Side-chain swaps in a minibinder for a Bacillus cereus protein

The target was the group-specific protein from Bacillus cereus, possibly a single domain of it.

Target sequence: MNKSLSDSSNQLLQEIDRKMSIIESMLILRYISGYVPIEEAYEVHQMLLEVFQLLLMLQHESKMASLAKGLSLQLQTIQEAYTRIIR

Starting minibinder sequence: MKKVEKEIEKVEKKIEELKEKGFDERAVRDVENAFEMIKESVEENKEDLSLEEQQLIFLGEFIDFLIEFAERQ

Here is the predicted structure of the unmutated complex.
């Protein structure tokens, strides 16, 4: 009996976690190298947008609104760090 | 008027600017789709809009990035 909210929420969380891990790995690499443009920056921003869309879907699960807000704050922190590197 | 409506207006203007630059149609479509999702969430969830407000700010910053990237090319 995990077919209701639990299954849907788990799929969203798995996808969010997967994408956030990829973004974090790319951020660490760019932090070490210091200043990489450019098409990769575009790819990272596309992935950030996808995660935000997944967070909107997660928020519609009423028991998940607090978790979605927490993850959104974490994502905003990642975005801010990335923006400082590429500016 | 509410903060969220002000942020929606900002994003609308930025999307218009992005379109005027002739930017990649796929990227514009992705931005518009995200914007529509956020607007739908605002209509459905009228009591705590802090997530929607953050997403509108993020989307605006993402559009600013696209415009800057295009201008550097």

All structures and binding outcomes here came from computational prediction, and none was measured.

The first mutant, Leu66 to Pro, was predicted to bind neither better nor worse than the starting design, which remained the template. Leu66, in the binder's third helix, had rested against target Tyr42, whereas the proline met target His45. Proline usually strains a helix, but the binder shifted and made new contacts with target Leu49 and Phe52, which may have offset those it lost.

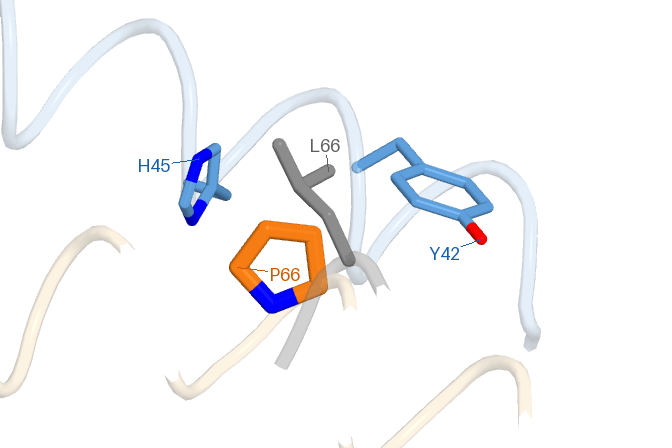
Leu66 to Pro near target Tyr42 and His45, with the old side chain gray, the new one orange and target residues blue. These views use one predicted model apiece and draw its polar contacts as dashes; the text goes by what most predictions agree on, which may be fewer bonds.

The mutant combining Ser41 to Gly with Phe58 to Tyr was predicted to be about as effective as the template. Ser41, in the second helix, had only grazed the target, and glycine made no lasting contact. In a shifted pose, Tyr58 kept the contact with target Phe52, exchanged Leu48 for Leu75 and hydrogen-bonded to Gln79. The two effects could not be separated, and neither swap was kept.

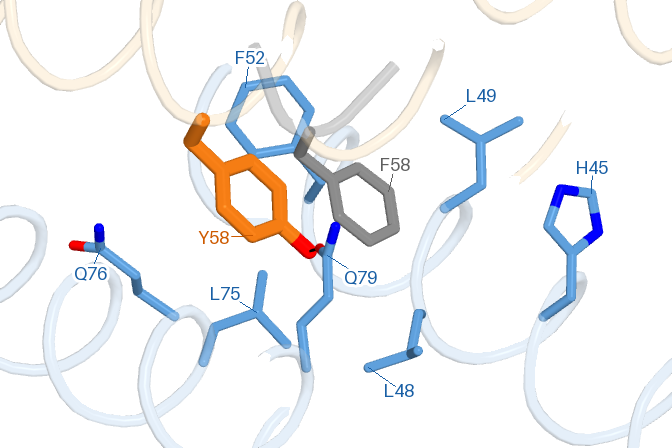
Phe58 to Tyr, with target residues including Leu48, Phe52, Leu75 and Gln79.

When Asp30 to Ser was introduced, the modelled complex was about as tight as before. Both side chains hydrogen-bonded from the second helix to target Gln46, suggesting that this polar contact did not need a negative charge. The template was unchanged.

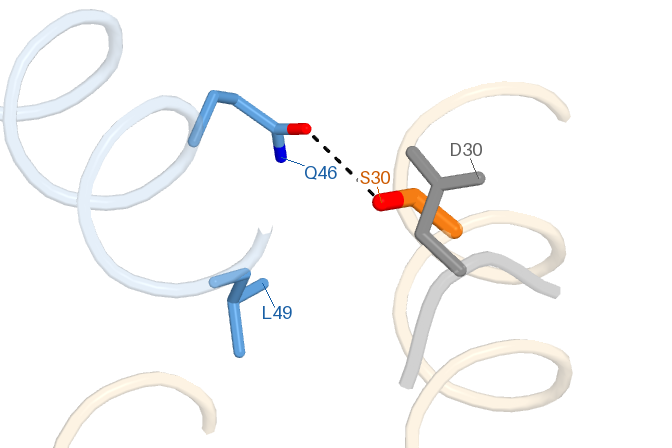
Asp30 to Ser beside target Gln46 and Leu49.

With Phe69 to Leu, predicted affinity climbed. Near the end of the third helix, leucine touched target Ile38 just as the ring had, so the local contact did not explain the gain. The smaller side chain may have let the helix settle differently, since binder Gln54 now reached target Phe52 and Gln79, and binder Phe58 reached target His45. This mutant became the template.

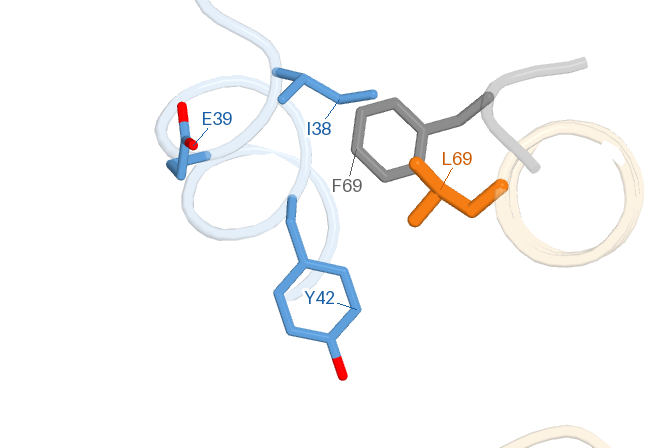
Phe69 to Leu beside target Ile38, Glu39 and Tyr42.

For Glu44 to Asp together with Phe58 to Val, the predicted outcome was a loss of affinity. Glu44 had hydrogen-bonded to target His60, and Phe58 had lain among target His45, Leu48, Leu49, Phe52 and Gln79. The mutant could not be placed reliably on the target, so its contacts were unknown. Either shortened side chain might have fallen short of its partners, and both swaps were dropped.

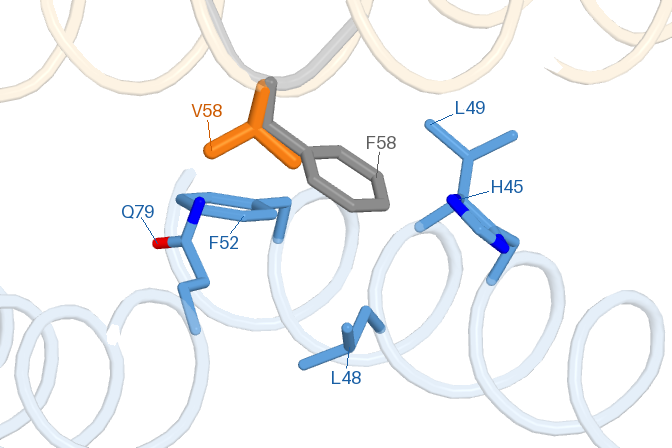
Phe58 to Val, overlaid on the earlier design's pose, with target His45, Leu48, Leu49, Phe52 and Gln79.

Modeling suggested that, with Asp30 to Glu and Phe62 to His, the binder gained a great deal of affinity. In the template, Asp30 only brushed target Gln46, but the longer glutamate hydrogen-bonded to it, and a backbone hydrogen bond formed with target Gln53. Phe62, in the middle of the third helix, had leaned on target Tyr42, His45 and Leu49. Histidine stayed against His45 and Leu49 and added hydrogen bonding to His45, which a phenyl ring cannot supply.

The pose also shifted, bringing binder Ala34 and Ile38 onto target Phe52. Neither swap could be credited alone, and both entered the template.

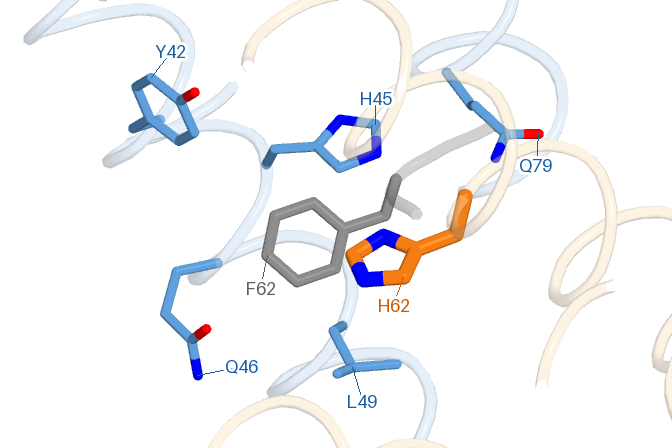
Phe62 to His, with target residues including Tyr42, His45 and Leu49.

The His62 to Tyr mutant looked like a far worse binder than the template in the prediction. Tyrosine touched target Tyr42, His45 and Leu49 and hydrogen-bonded to Gln46, but the hydrogen bonding to His45 was gone. The binder moved, and its Ala34 left target Phe52. A ring with a polar group was apparently not enough unless it suited His45, and histidine was retained.

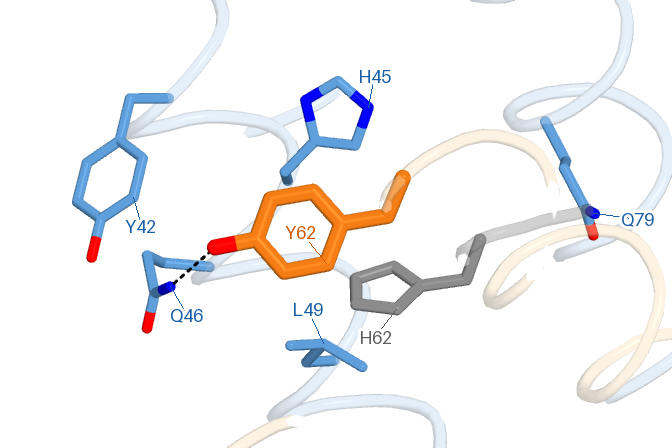
His62 to Tyr, with target residues including Tyr42, His45, Gln46 and Leu49.

The mutant carrying Phe58 to Ser and Glu68 to Asp was predicted to be a much weaker binder. Phe58 now lay against target Phe52, Leu75, Gln76 and Gln79, and of these serine kept only Phe52 and a backbone hydrogen bond with Gln79. Asp68, shorter than glutamate, lost a salt bridge to target Arg87. Both losses plausibly contributed, and neither swap went forward.

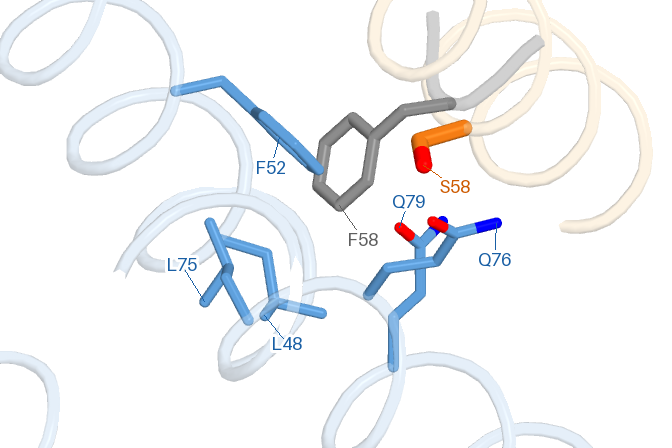
Phe58 to Ser, with target residues including Phe52, Leu75, Gln76 and Gln79.

When Gln73 to Leu was introduced, the computed complex was weaker. The binder's last residue had scarcely reached target Ile38, and leucine made a fuller hydrophobic contact there. The distant hydrogen bond between binder Glu30 and target Gln46 disappeared, however, for no evident reason. The added contact had brought no net benefit, and the swap was discarded.

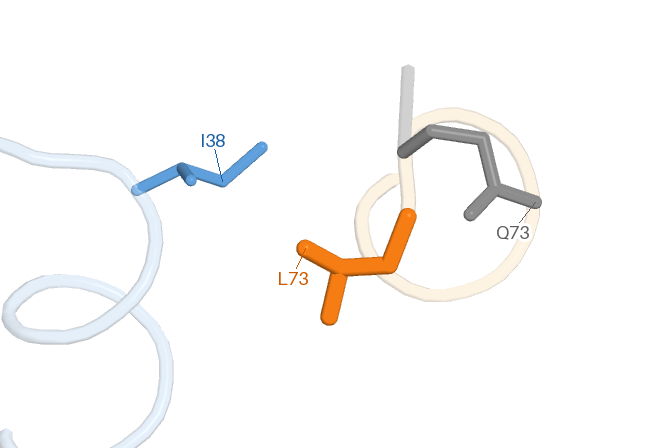
Gln73 to Leu beside target Ile38.

With His62 to Ile, predicted affinity slipped. Isoleucine kept the contact with target Leu49 but neither touched nor hydrogen-bonded to His45. Farther away, binder Ser41 and Glu52 lost their hydrogen bonds to target Gln59. Like the tyrosine mutant, this one suggested that hydrophobic contact could not replace the pairing of the histidines, so His62 stayed.

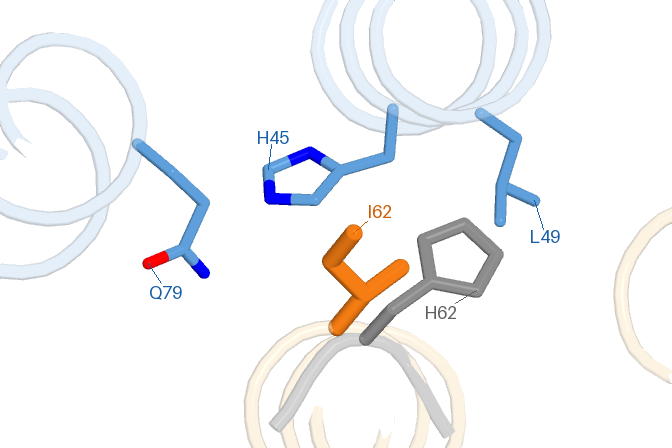
His62 to Ile near target His45, Leu49 and Gln79.

For Phe58 to Leu, the prediction was a large loss of affinity. Leucine still touched target Phe52 and Gln76 and kept the backbone hydrogen bond with Gln79, but it no longer lay against Leu75 or Gln79. This single swap showed the importance of position 58, where a broad aromatic ring probably covered the surface better than a smaller aliphatic group. Phe58 was kept.

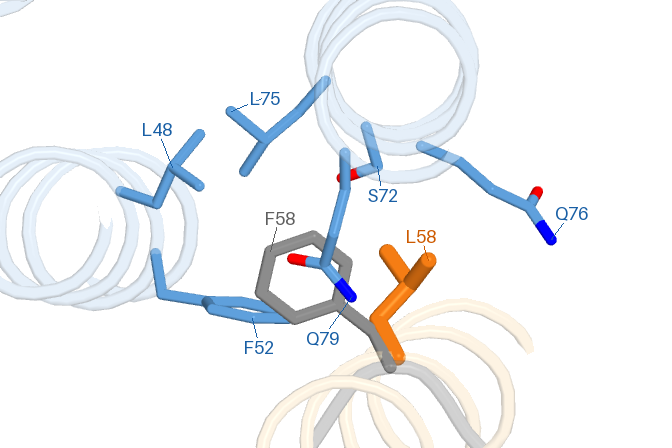
Phe58 to Leu, with target residues including Phe52, Leu75, Gln76 and Gln79.

Modeling suggested that, with Leu69 to Lys, the binder lost much of its affinity. In the current pose, Leu69 sat against target Ala41 and Tyr42, with a backbone hydrogen bond to the latter. Lysine met target Ile38 instead, and binder Glu30 lost its hydrogen bonds to target Gln46 and Gln53. A long, charged side chain probably suited this largely nonpolar patch poorly, and the swap was rejected.

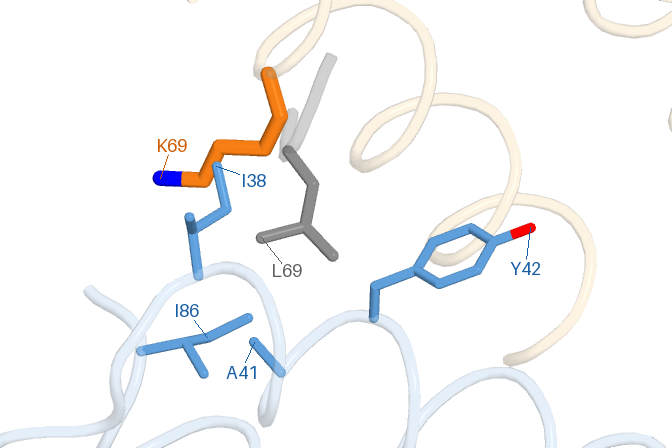
Leu69 to Lys among target Ile38, Ala41, Tyr42 and Ile86.

The Glu68 to Ala mutant looked like a worse binder in the model. Alanine could not form the salt bridge with target Arg87 and made no stable contact of its own. The charge pair therefore seemed useful in this pose, and its loss may also have counted against the earlier mutant containing Asp68. The template kept Glu68.

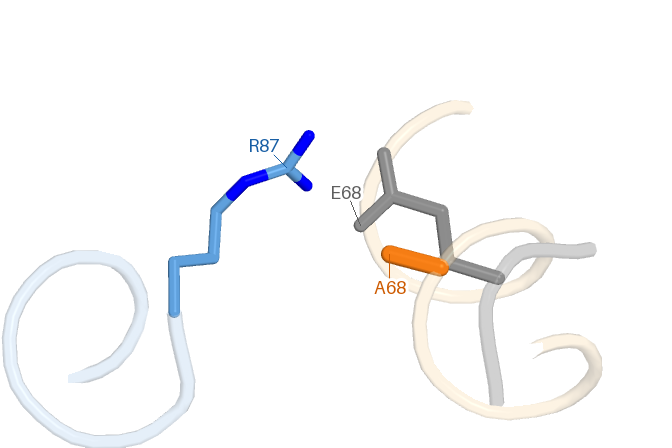
Glu68 to Ala near target Arg87.

As a variant of the template, Leu69 to Ala was predicted to be about equally effective. Alanine lost target Ala41 but still touched Tyr42, which binder Phe65 now reached as well. Since phenylalanine and lysine had both fared worse than leucine, position 69 appeared to favor a nonpolar side chain of modest size without needing all of leucine's bulk. With no gain from the swap, Leu69 remained.

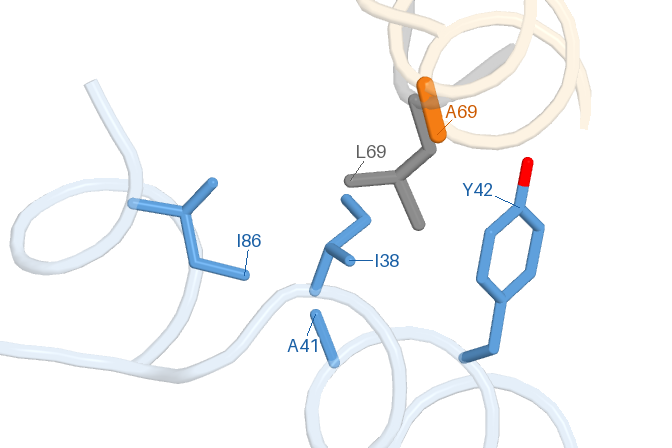
Leu69 to Ala among target Ile38, Ala41, Tyr42 and Ile86.

When Phe58 to Tyr was introduced alone, the modelled complex was weaker. Tyrosine touched the same target residues, Phe52, Leu75, Gln76 and Gln79, while a side-chain hydrogen bond to Gln79 replaced the backbone one. These contacts did little to explain the loss, although burying a hydroxyl may have carried a cost. The same swap had been tolerated earlier, but alongside Ser41 to Gly and in a different template. It was not adopted.

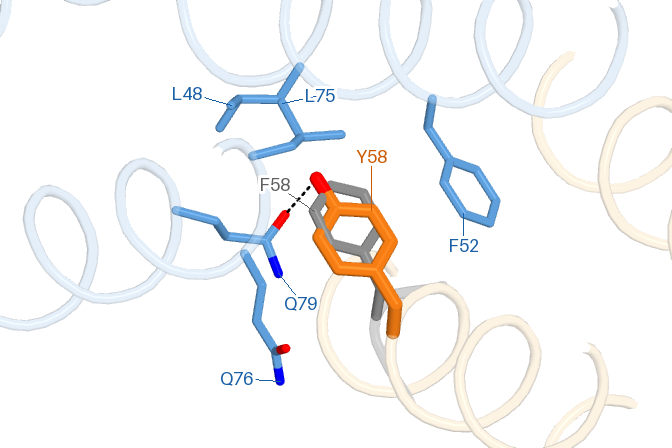
Phe58 to Tyr, with target residues including Phe52, Leu75, Gln76 and Gln79.

With Gln55 to Phe, predicted affinity rose. Gln55, early in the third helix, had lain against target Phe52 and Leu56 and hydrogen-bonded to Gln59. Phenylalanine gave up that bond but extended to target Leu49 and Gln53, so covering this mostly hydrophobic surface was probably worth more than the polar contact. The pose shifted, with binder Ala34 and Ile38 leaving target Phe52 and binder Glu44 hydrogen-bonding to target His60. This mutant became the template.

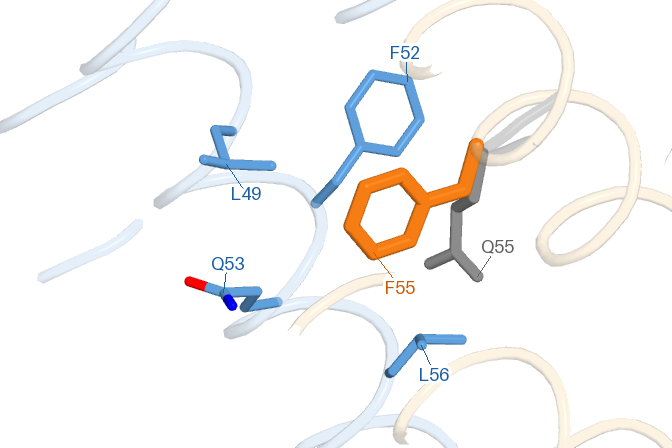
Gln55 to Phe, with the old binder overlaid on the new pose, beside target Leu49, Phe52, Gln53 and Leu56.

For Phe65 to Ile, the expected outcome was a loss of affinity. Both side chains touched target Ile38, Ala41, Tyr42 and His45, and some contacts were even added nearby, so the contacts alone did not account for the result. A flat ring may have fitted better than isoleucine, whose branching near the backbone is also less favorable in a helix. Phe65 stayed.

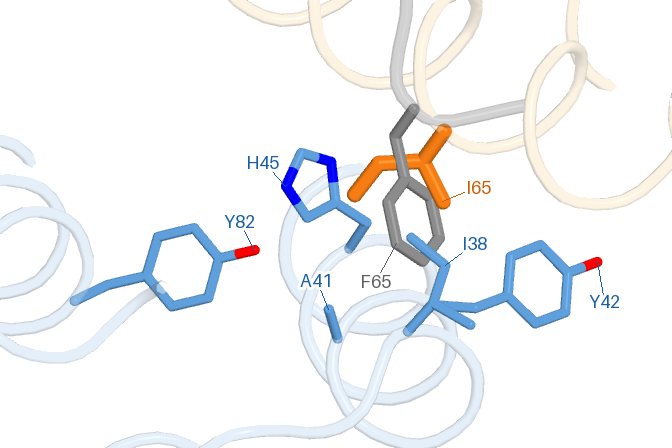
Phe65 to Ile, with target residues including Ile38, Ala41, Tyr42 and His45.

Modeling suggested that, with His62 to Tyr in the new template, the binder again lost affinity. Tyrosine lay against target His45 and also reached Tyr42, but it lacked histidine's hydrogen bond to His45. That bond had disappeared in every mutant that replaced His62, making it a likely reason for the preference, and histidine was kept.

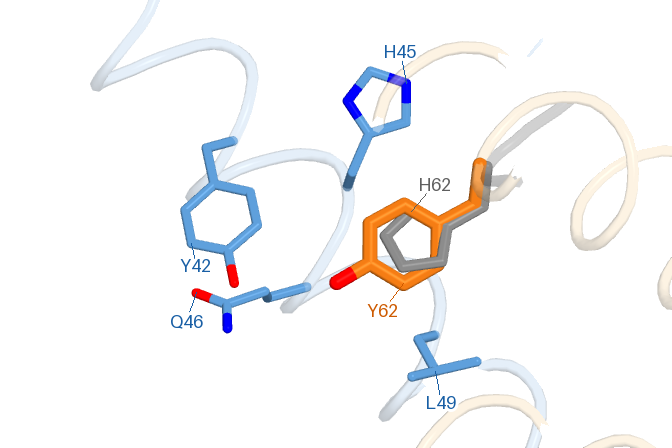
His62 to Tyr among target Tyr42, His45, Gln46 and Leu49.

The Phe55 to Leu mutant was predicted to be a far worse binder than the template. Leucine retained target Phe52 and Leu56 but, like the original glutamine, did not reach Leu49 or Gln53. Binder Leu51 also lost target Phe52, and binder Ser41 and Glu52 lost target Leu56. The ring's size and shape thus seemed to matter beyond hydrophobicity alone, and the swap was dropped.

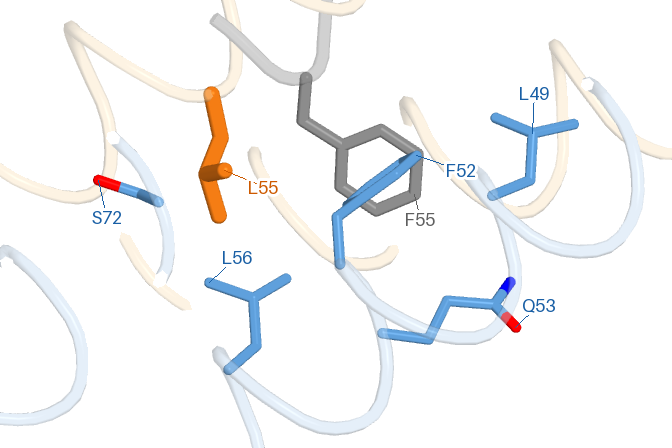
Phe55 to Leu, with target residues including Leu49, Phe52, Gln53 and Leu56.

The best design was therefore the template carrying Asp30 to Glu, Gln55 to Phe, Phe62 to His and Phe69 to Leu. Its interface was modelled with confidence, and it was predicted to bind far better than the starting design.

Final sequence: MKKVEKEIEKVEKKIEELKEKGFDERAVREVENAFEMIKESVEENKEDLSLEEQFLIFLGEHIDFLIELAERQ

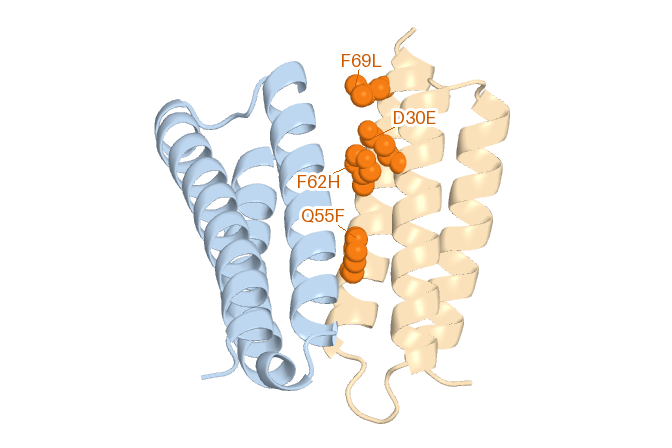
The final complex, with the target pale blue, the binder pale orange and the side chains that differ from the start shown as orange spheres.

For this target, the predictions favored an interface carried mainly by one face of the binder's third helix. They favored phenylalanine at binder positions 55 and 58, covering the hydrophobic surface around target Leu48, Leu49, Phe52 and Leu56, and at position 65, against target Ile38, Ala41, Tyr42 and His45. Position 62 did best with histidine hydrogen-bonded to target His45, and position 69 with a modest nonpolar residue such as leucine or alanine.

Polar contacts surrounded this core, including binder Glu30 with target Gln46 and binder Glu44 with target His60, although neither glutamate's contribution was isolated. Glutamate was preferred to alanine at position 68 when it paired with target Arg87, a salt bridge not seen in the final pose. The predictions argued against aliphatic replacements for the three phenylalanines, tyrosine at 58 in the improved binder, tyrosine or isoleucine at 62, lysine or phenylalanine at 69, and leucine at the binder's C terminus.